# Mutating a nanobody against a Planctomycetaceae ribbon-helix-helix protein

The target is a ribbon-helix-helix domain-containing protein from Planctomycetaceae.

Target sequence: MPQNTLNQYRDDNTREIDLADGSKRSVRMTPLLWEKLEFLQIVEGVTTAELATYALEEMTLQDVTFDRAFRGVVAHLANRWT

Starting nanobody, numbered sequentially rather than by an antibody scheme: QVQLQESGGGLVQTGGSLRLSCKASGRPTQSNNVAWSRQAPGKQREFVASIKQFYGPEYYSGSVKGRFTVSRDNAKETVYLQMNDLKPEDSAVYYCAAMGEFQQTRWWAHVVYWGRGTQVTVSS

Structure prediction before any mutation:
Amino acid sequence: MPQNTLNQYRDDNTREIDLADGSKRSVRMTPLLWEKLEFLQIVEGVTTAELATYALEEMTLQDVTFDRAFRGVVAHLANRWT
Amino acid sequence: QVQLQESGGGLVQTGGSLRLSCKASGRPTQSNNVAWSRQAPGKQREFVASIKQFYGPEYYSGSVKGRFTVSRDNAKETVYLQMNDLKPEDSAVYYCAAMGEFQQTRWWAHVVYWGRGTQVTVSS
């Protein structure tokens, strides 16, 4: 496991999100990305379940972790508004 | 396909007011949200304000909160941005934006449609 990544992240950056099947999943993101997620929920009316579905597809297609995929989905969609 | 047309920009003195309009055509009633963004020369485009549905919540960036008000007239398919207490830092091209009807299933292909912009210049 890369130790440098863990040493640079604050522990309060991990929060649970709801998935489409009713389960929950922990996701680590920066405060800025959590802000972008809230922005998307407000502006587009999307849910974390919908965004997580996109991330699960990206995991398979790109062979990346869920967290990396979810961060990418949030950033891409939010940045369309700026 | 959504088409957006901004109007109401111009030259105004510091402390003044302007009201921008964003008229949407195509399928604007399917869109839940219209947003305003702005871009000054040499700067990144930044979010200004948005409004969700006819009676839904408005959202404002910190730089304009308390000075700007976004509103919607659904009968005219028009969204307004009332800008009060204008400052030179508010000078920019202002764009309205909306999501069009989604025909695609791929999440990365969902696009935001932008208007052509209207210039706001605030003099000292």

Every structure and every effect on binding described here comes from computation, not from experiment.

## A35T and M99V

Engineered into the starting design, A35T and M99V greatly tighten predicted binding. Thr35 in CDR1 still rests on target Trp81, and Val99 in CDR3 on target Glu44 and Trp81, while binder Asn33 gains a hydrogen bond to the target's Ile42 backbone. Short, branched side chains may fit better around Trp81, though neither mutation can be credited alone. This mutant becomes the running best.

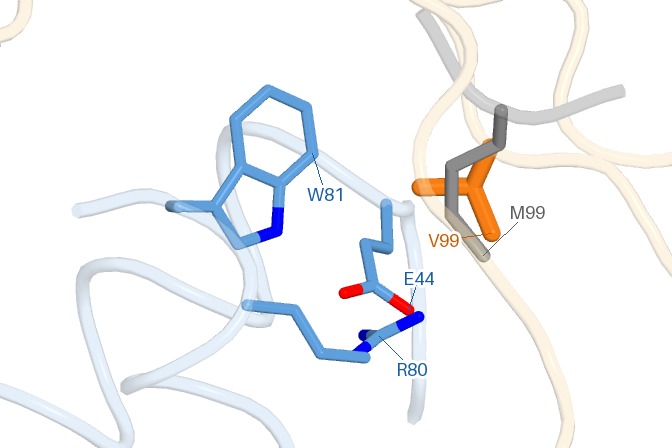
M99V beside target Glu44, Arg80 and Trp81, with the old side chain gray, the new one orange and target residues blue. Dashes in these pictures mark polar contacts in a single prediction; the discussion ignores those that don't recur across predictions.

## T35Y and W107Y

With T35Y and W107Y, the binder is predicted to end up binding far worse. In the running best, Thr35 touches target Trp81, while Trp107 in CDR3 lies against target Tyr54, Glu58, Val73, His76 and Leu77 and hydrogen-bonds to Glu58. The mutant cannot be placed reliably, so its contacts are unknown, and it is dropped.

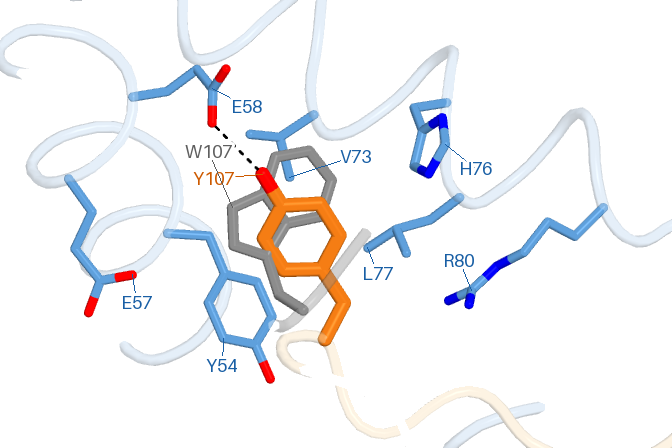
W107Y among target Tyr54, Glu58, Val73, His76 and Leu77.

## S31K, N33D, Y59F and W107Y

Predicted binding deteriorates sharply after S31K, N33D, Y59F and W107Y. No dependable pose emerges. An aspartate side chain at binder position 33 cannot donate hydrogen bonds to the target backbone as asparagine can, but W107Y, shared with the previous mutant, is also a suspect. None is kept.

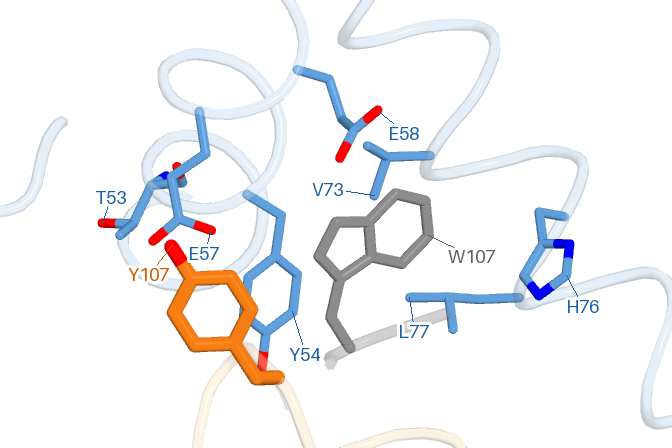
W107Y near target Tyr54, Glu58 and His76, with the mutant laid onto the earlier pose.

## S31E, N33L, V99L and W108F

When S31E, N33L, V99L and W108F are applied, binding is expected to weaken greatly. Leu33 trades hydrogen bonds to the target's Ile42 and Val43 backbone for packing alone. Leu99 loses target Glu44, and Phe108 loses the backbone hydrogen bond to target His76. These losses probably add up, and the running best stands.

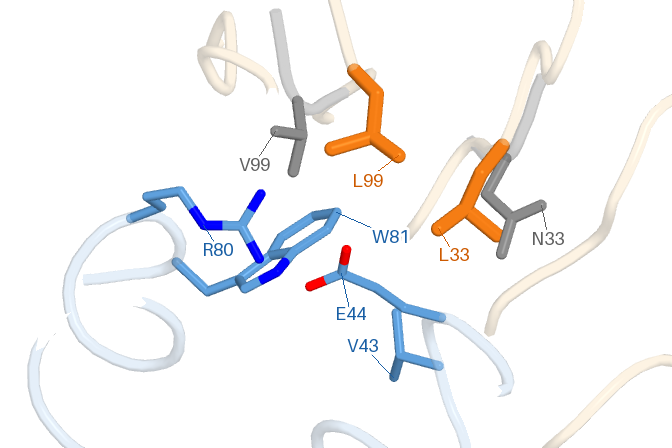
N33L and V99L near target Val43, Glu44 and Trp81, with the old binder laid onto the new pose.

## N33S, Y59S, R106K and W107R

The N33S, Y59S, R106K and W107R mutant is predicted to be a far weaker binder than the running best. Its placement is uncertain, including whether Lys106 retains Arg106's salt bridge to target Glu57. Removing the aromatic rings that cover target Ile42, Val73 and Leu77 is a plausible cost. The mutant is discarded.

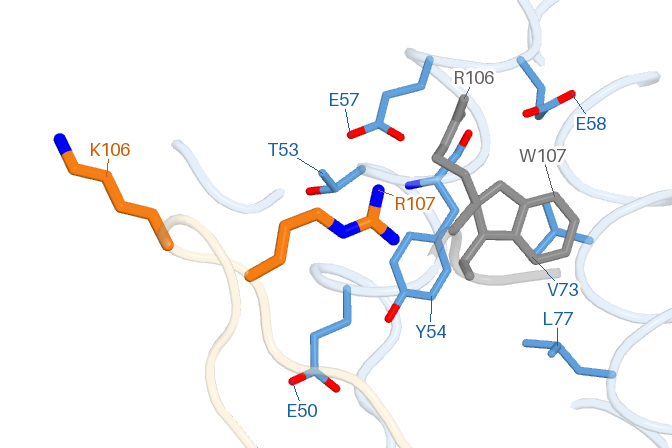
W107R and R106K near target Tyr54, Glu57 and Glu58, with the mutant laid onto the earlier pose.

## T35N and Y59F

Introduced into the running best, T35N and Y59F loosen modelled binding. Asn35 still meets target Trp81, and Phe59 in CDR2 still meets target Ile42, so the contacts do not explain the loss. Neither mutation is retained.

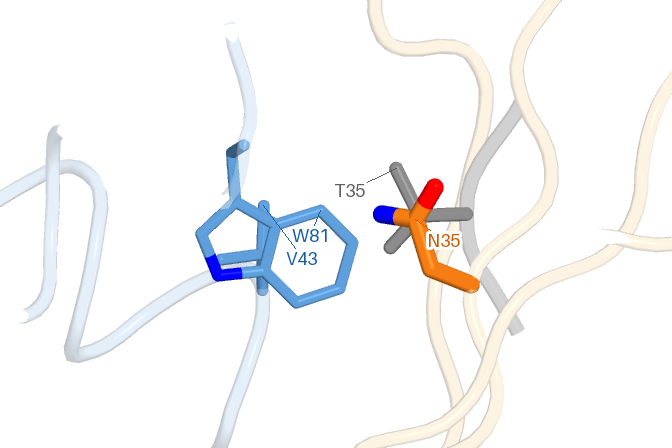
T35N beside target Val43 and Trp81.

## Y59W and V111P

As for Y59W and V111P, the binder ends up binding worse in the prediction. Trp59 stays on target Ile42, and Pro111, like valine, only grazes target Arg80. With no contact lost, the cause is unclear, although proline might strain this stretch of CDR3. Both are set aside.

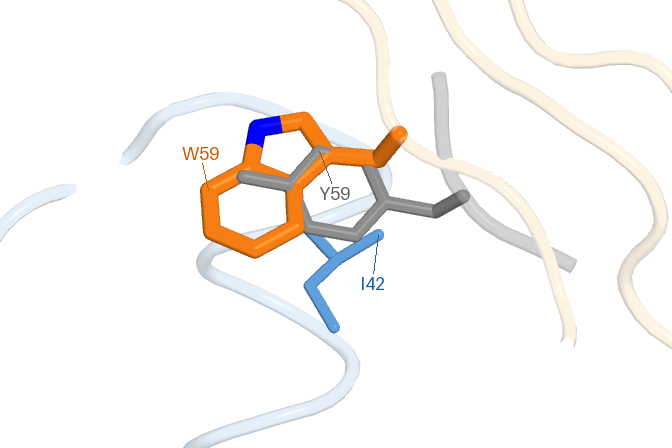
Y59W beside target Ile42.

## V34M and W108R

Computed binding deteriorates greatly after V34M and W108R. Binder position 34 has no lasting target contact either way. Arg108 gives up tryptophan's packing and backbone hydrogen bond with target His76, bonding through its backbone to target Tyr54 instead. Either this shift or methionine's bulk within the nanobody could be responsible, and the pair is dropped.

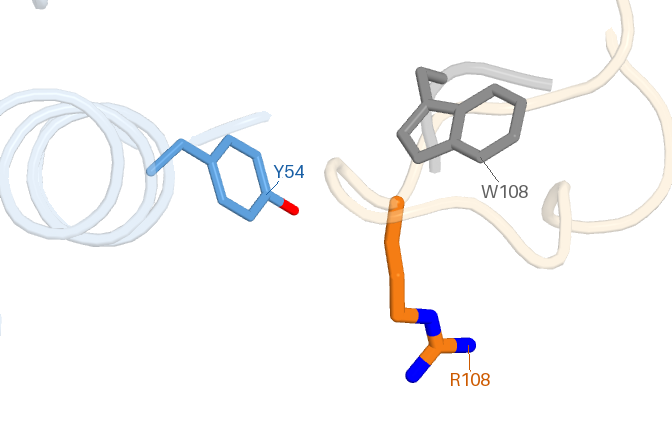
W108R near target Tyr54, with the old binder laid onto the new pose.

## S50V

When S50V is applied, predicted binding persists about unchanged. Both side chains at this CDR2 position merely brush target Ile42 and Val43. Binder Lys52 gains a hydrogen bond to the Ile42 backbone as binder Asn33 loses one, which may be an even trade. Ser50 stays.

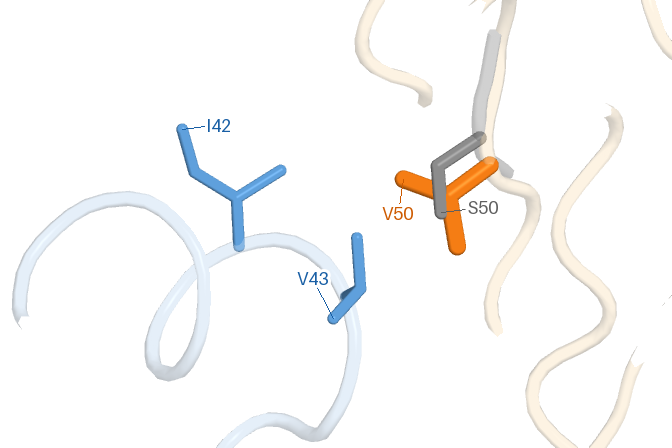
S50V beside target Ile42 and Val43.

## V99Y and V111E

The V99Y and V111E mutant is modelled as a much weaker binder than the running best. Tyr99 keeps target Glu44 and Trp81, but binder Asn33 loses its hydrogen bond to target Ile42. Glu111 forms no salt bridge with nearby target Arg80. Crowding by tyrosine or an unpaired charge could explain the result, and neither mutation is kept.

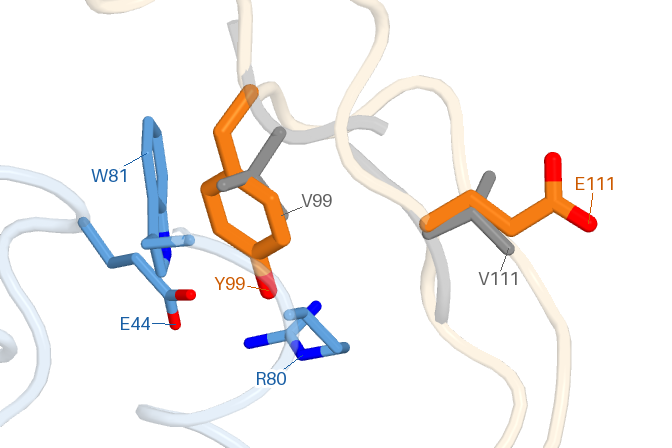
V99Y and V111E near target Glu44, Arg80 and Trp81.

## V99P

Engineered into the running best, V99P tightens predicted binding. Proline holds the same target partners, Glu44 and Trp81, but its surroundings change: binder Phe102 now reaches target Val46 and Tyr54, and binder Thr35 reaches target Val43, while Asn33 and Trp108 of the binder shed some contacts. Proline restricts the backbone and may thereby set CDR3 in a more useful shape. This mutant becomes the running best.

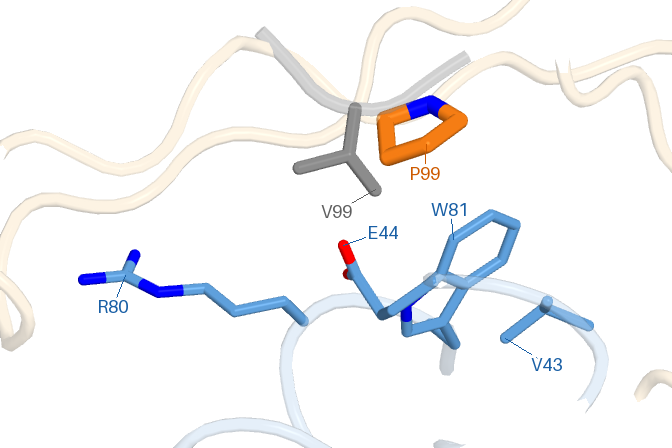
V99P among target Val43, Glu44, Arg80 and Trp81.

## W107Y

With W107Y alone, the binder is predicted to end up binding worse. Tyr107 touches the same target residues as tryptophan but lacks the hydrogen bond to Glu58. The indole probably suits this site because it combines a broad nonpolar face with a well-placed NH donor. Trp107 stays.

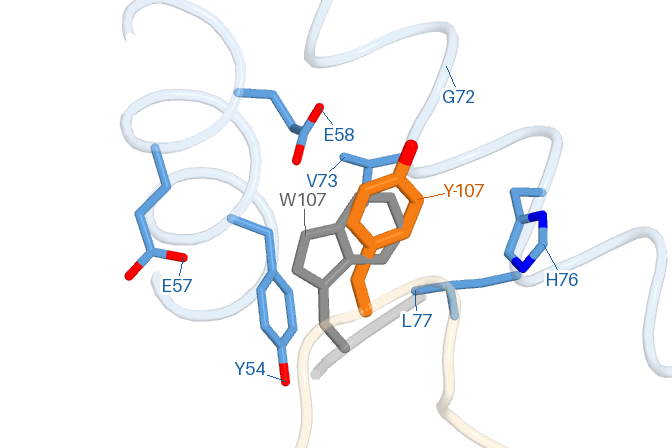
W107Y among target Tyr54, Glu58, Val73, His76 and Leu77.

## Q104H and H110N

Modelled binding deteriorates after the CDR3 mutations Q104H and H110N. His104 gains contact with target Glu50 and a hydrogen bond to target Tyr54. Asn110, however, loses histidine's hydrogen bond to target Glu44 and its packing against Glu44 and Leu77. The losses seem to outweigh the gains, and both mutations are dropped.

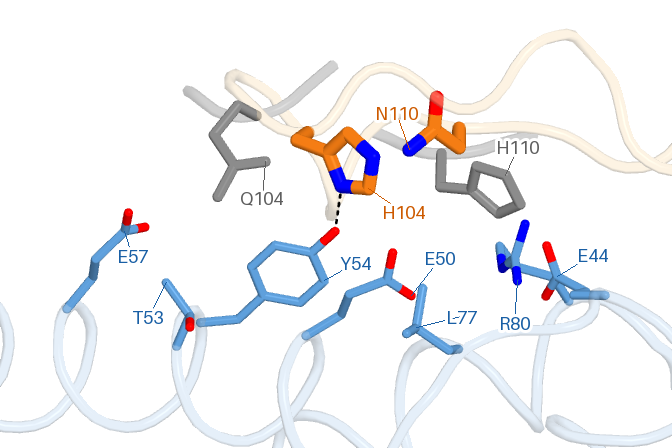
H110N and Q104H near target Glu44, Glu50, Tyr54 and Leu77.

## N33Q and P99L

When N33Q and P99L are applied, binding is expected to weaken sharply. Gln33 adds contacts along target Ile42 to Glu44, and Leu99 keeps proline's partners. Yet binder Phe102 comes away from target Val46, Tyr54 and Leu77, which fits the idea that Pro99 positions the loop. The running best stands.

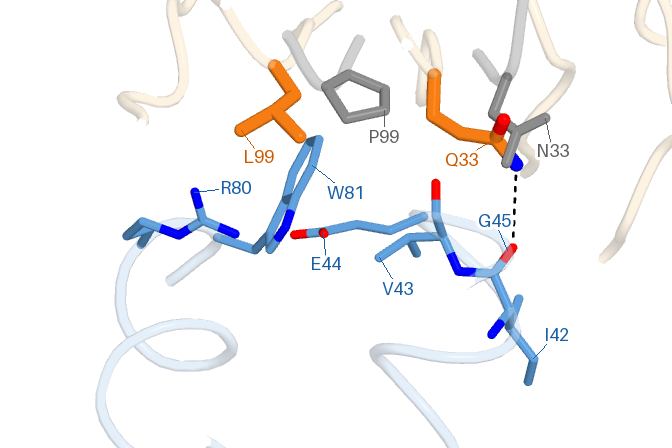
N33Q and P99L near target Ile42, Val43, Glu44 and Trp81.

## H110R

The H110R mutant is a weaker predicted binder than the running best. Arg110 forms a salt bridge with target Glu44 but loses histidine's packing against Glu44 and Leu77, and binder Phe102 also leaves target Leu77. A snug ring appears to be worth more here than a charge pair, and His110 stays.

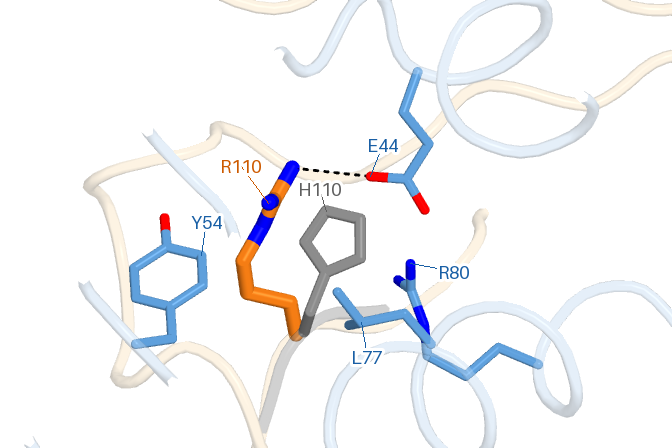
H110R among target Glu44, Tyr54, Leu77 and Arg80.

## K52L, A98V, R106S and W108R

Built into the running best, K52L, A98V, R106S and W108R tighten computed binding. Leu52 in CDR2 gives up a hydrogen bond to the target's Gln41 backbone but covers the nonpolar Val43 as well as Ile42. Arg108 forms a salt bridge with target Glu58 and, unlike in the V34M mutant, keeps its backbone bond to target His76. Val98 and Ser106 make no lasting target contact.

Binder Asn33 and Ser50 also gain hydrogen bonds to the target backbone. Leu52 and Arg108 are the likeliest contributors, though neither is isolated. All four mutations enter the running best.

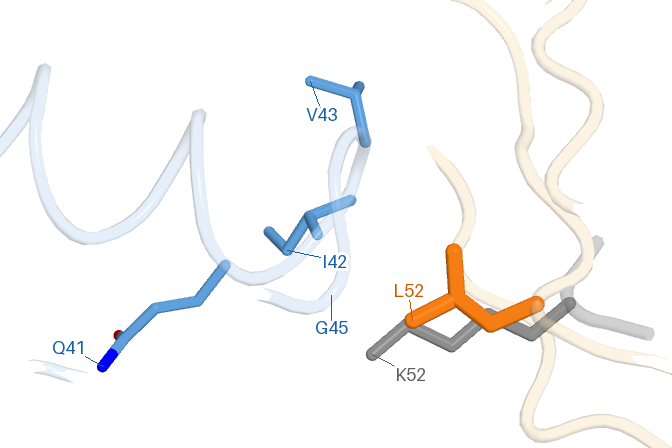
K52L beside target Gln41, Ile42, Val43 and Gly45.

## Y59I, P99L, W107F and V112I

As for Y59I, P99L, W107F and V112I, predicted binding ends up far worse. Each new side chain keeps its packing partners, but Phe107 cannot hydrogen-bond to target Glu58. Binder Thr35, Phe47 and Ser50 also lose contacts at target Ile42 or Val43, suggesting a poorer overall fit. The mutant is discarded.

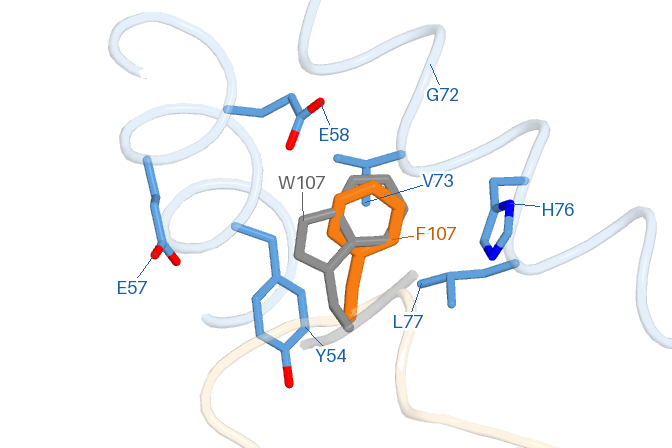
W107F among target Tyr54, Glu58, Val73, His76 and Leu77.

## P99A and W107Y

Predicted binding deteriorates greatly after P99A and W107Y. Tyr107 again lacks the bond to target Glu58, while binder Arg108 and His110 lose hydrogen bonds to target His76 and Glu44, respectively. Ala99 keeps proline's contacts but may brace CDR3 less well. Neither mutation is carried forward.

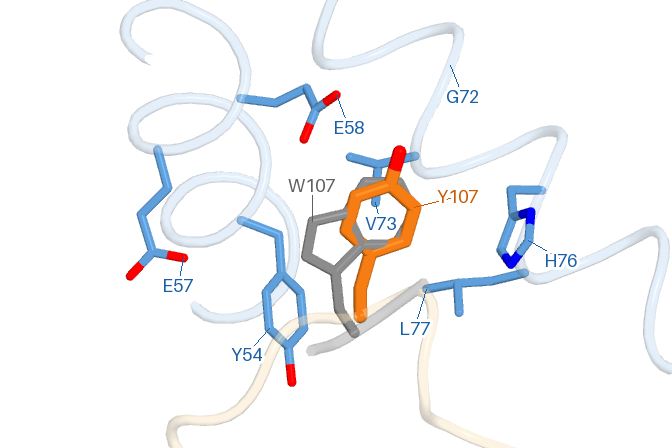
W107Y near target Tyr54, Glu58, His76 and Leu77.

## F102I and W107Y

When F102I and W107Y are applied, binding is expected to weaken. Ile102 holds none of phenylalanine's contacts with target Glu44, Val46, Tyr54 and Leu77, perhaps because it is too short, and Tyr107 misses the hydrogen bond to target Glu58. Both probably contribute, and the running best stands.

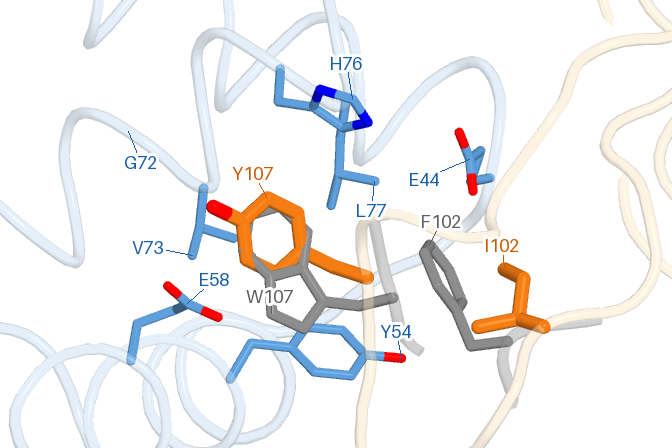
W107Y and F102I near target Glu44, Tyr54, Glu58 and Leu77.

## The overall best design

The best design carries A35T, K52L, A98V, M99P, R106S and W108R. It is predicted to bind far better than the starting nanobody, with a confidently modelled interface.

Final sequence: QVQLQESGGGLVQTGGSLRLSCKASGRPTQSNNVTWSRQAPGKQREFVASILQFYGPEYYSGSVKGRFTVSRDNAKETVYLQMNDLKPEDSAVYYCAVPGEFQQTSWRAHVVYWGRGTQVTVSS

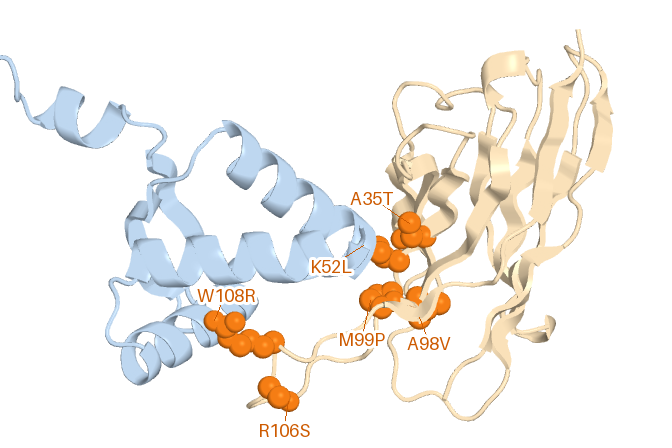
The final complex, with the target pale blue, the binder pale orange and side chains that differ from the start as orange spheres.

## What this target wants from a binder

On the target's helical surface of Tyr54, Glu58, Val73, His76 and Leu77, the predictions favor binder Trp107, which supplies both broad packing and a hydrogen bond. Beside it, they favor the rings of binder Phe102 and His110 against target Glu44 and Leu77. Binder Arg108 can add a salt bridge to target Glu58, although this depends on the surrounding sequence.

Around target Trp81, the favored binder residues are Thr35 and Pro99, with Val112 and Trp114 completing the contact. Proline improves predicted binding over valine on its own, probably by shaping CDR3. At target Ile42 and Val43, the best design presents the nonpolar surfaces of Phe47, Leu52 and Tyr59, while its small polar Asn33 and Ser50 hydrogen-bond to the neighboring target backbone.

The clearest things to avoid are tyrosine at binder position 107 and arginine at 110, since each lowers predicted binding alone. Other replacements for Trp107, replacements for Asn33, Thr35, Tyr59 or Phe102, and leucine, tyrosine or alanine at 99 are also disfavored, but only in combinations, so their individual costs remain uncertain.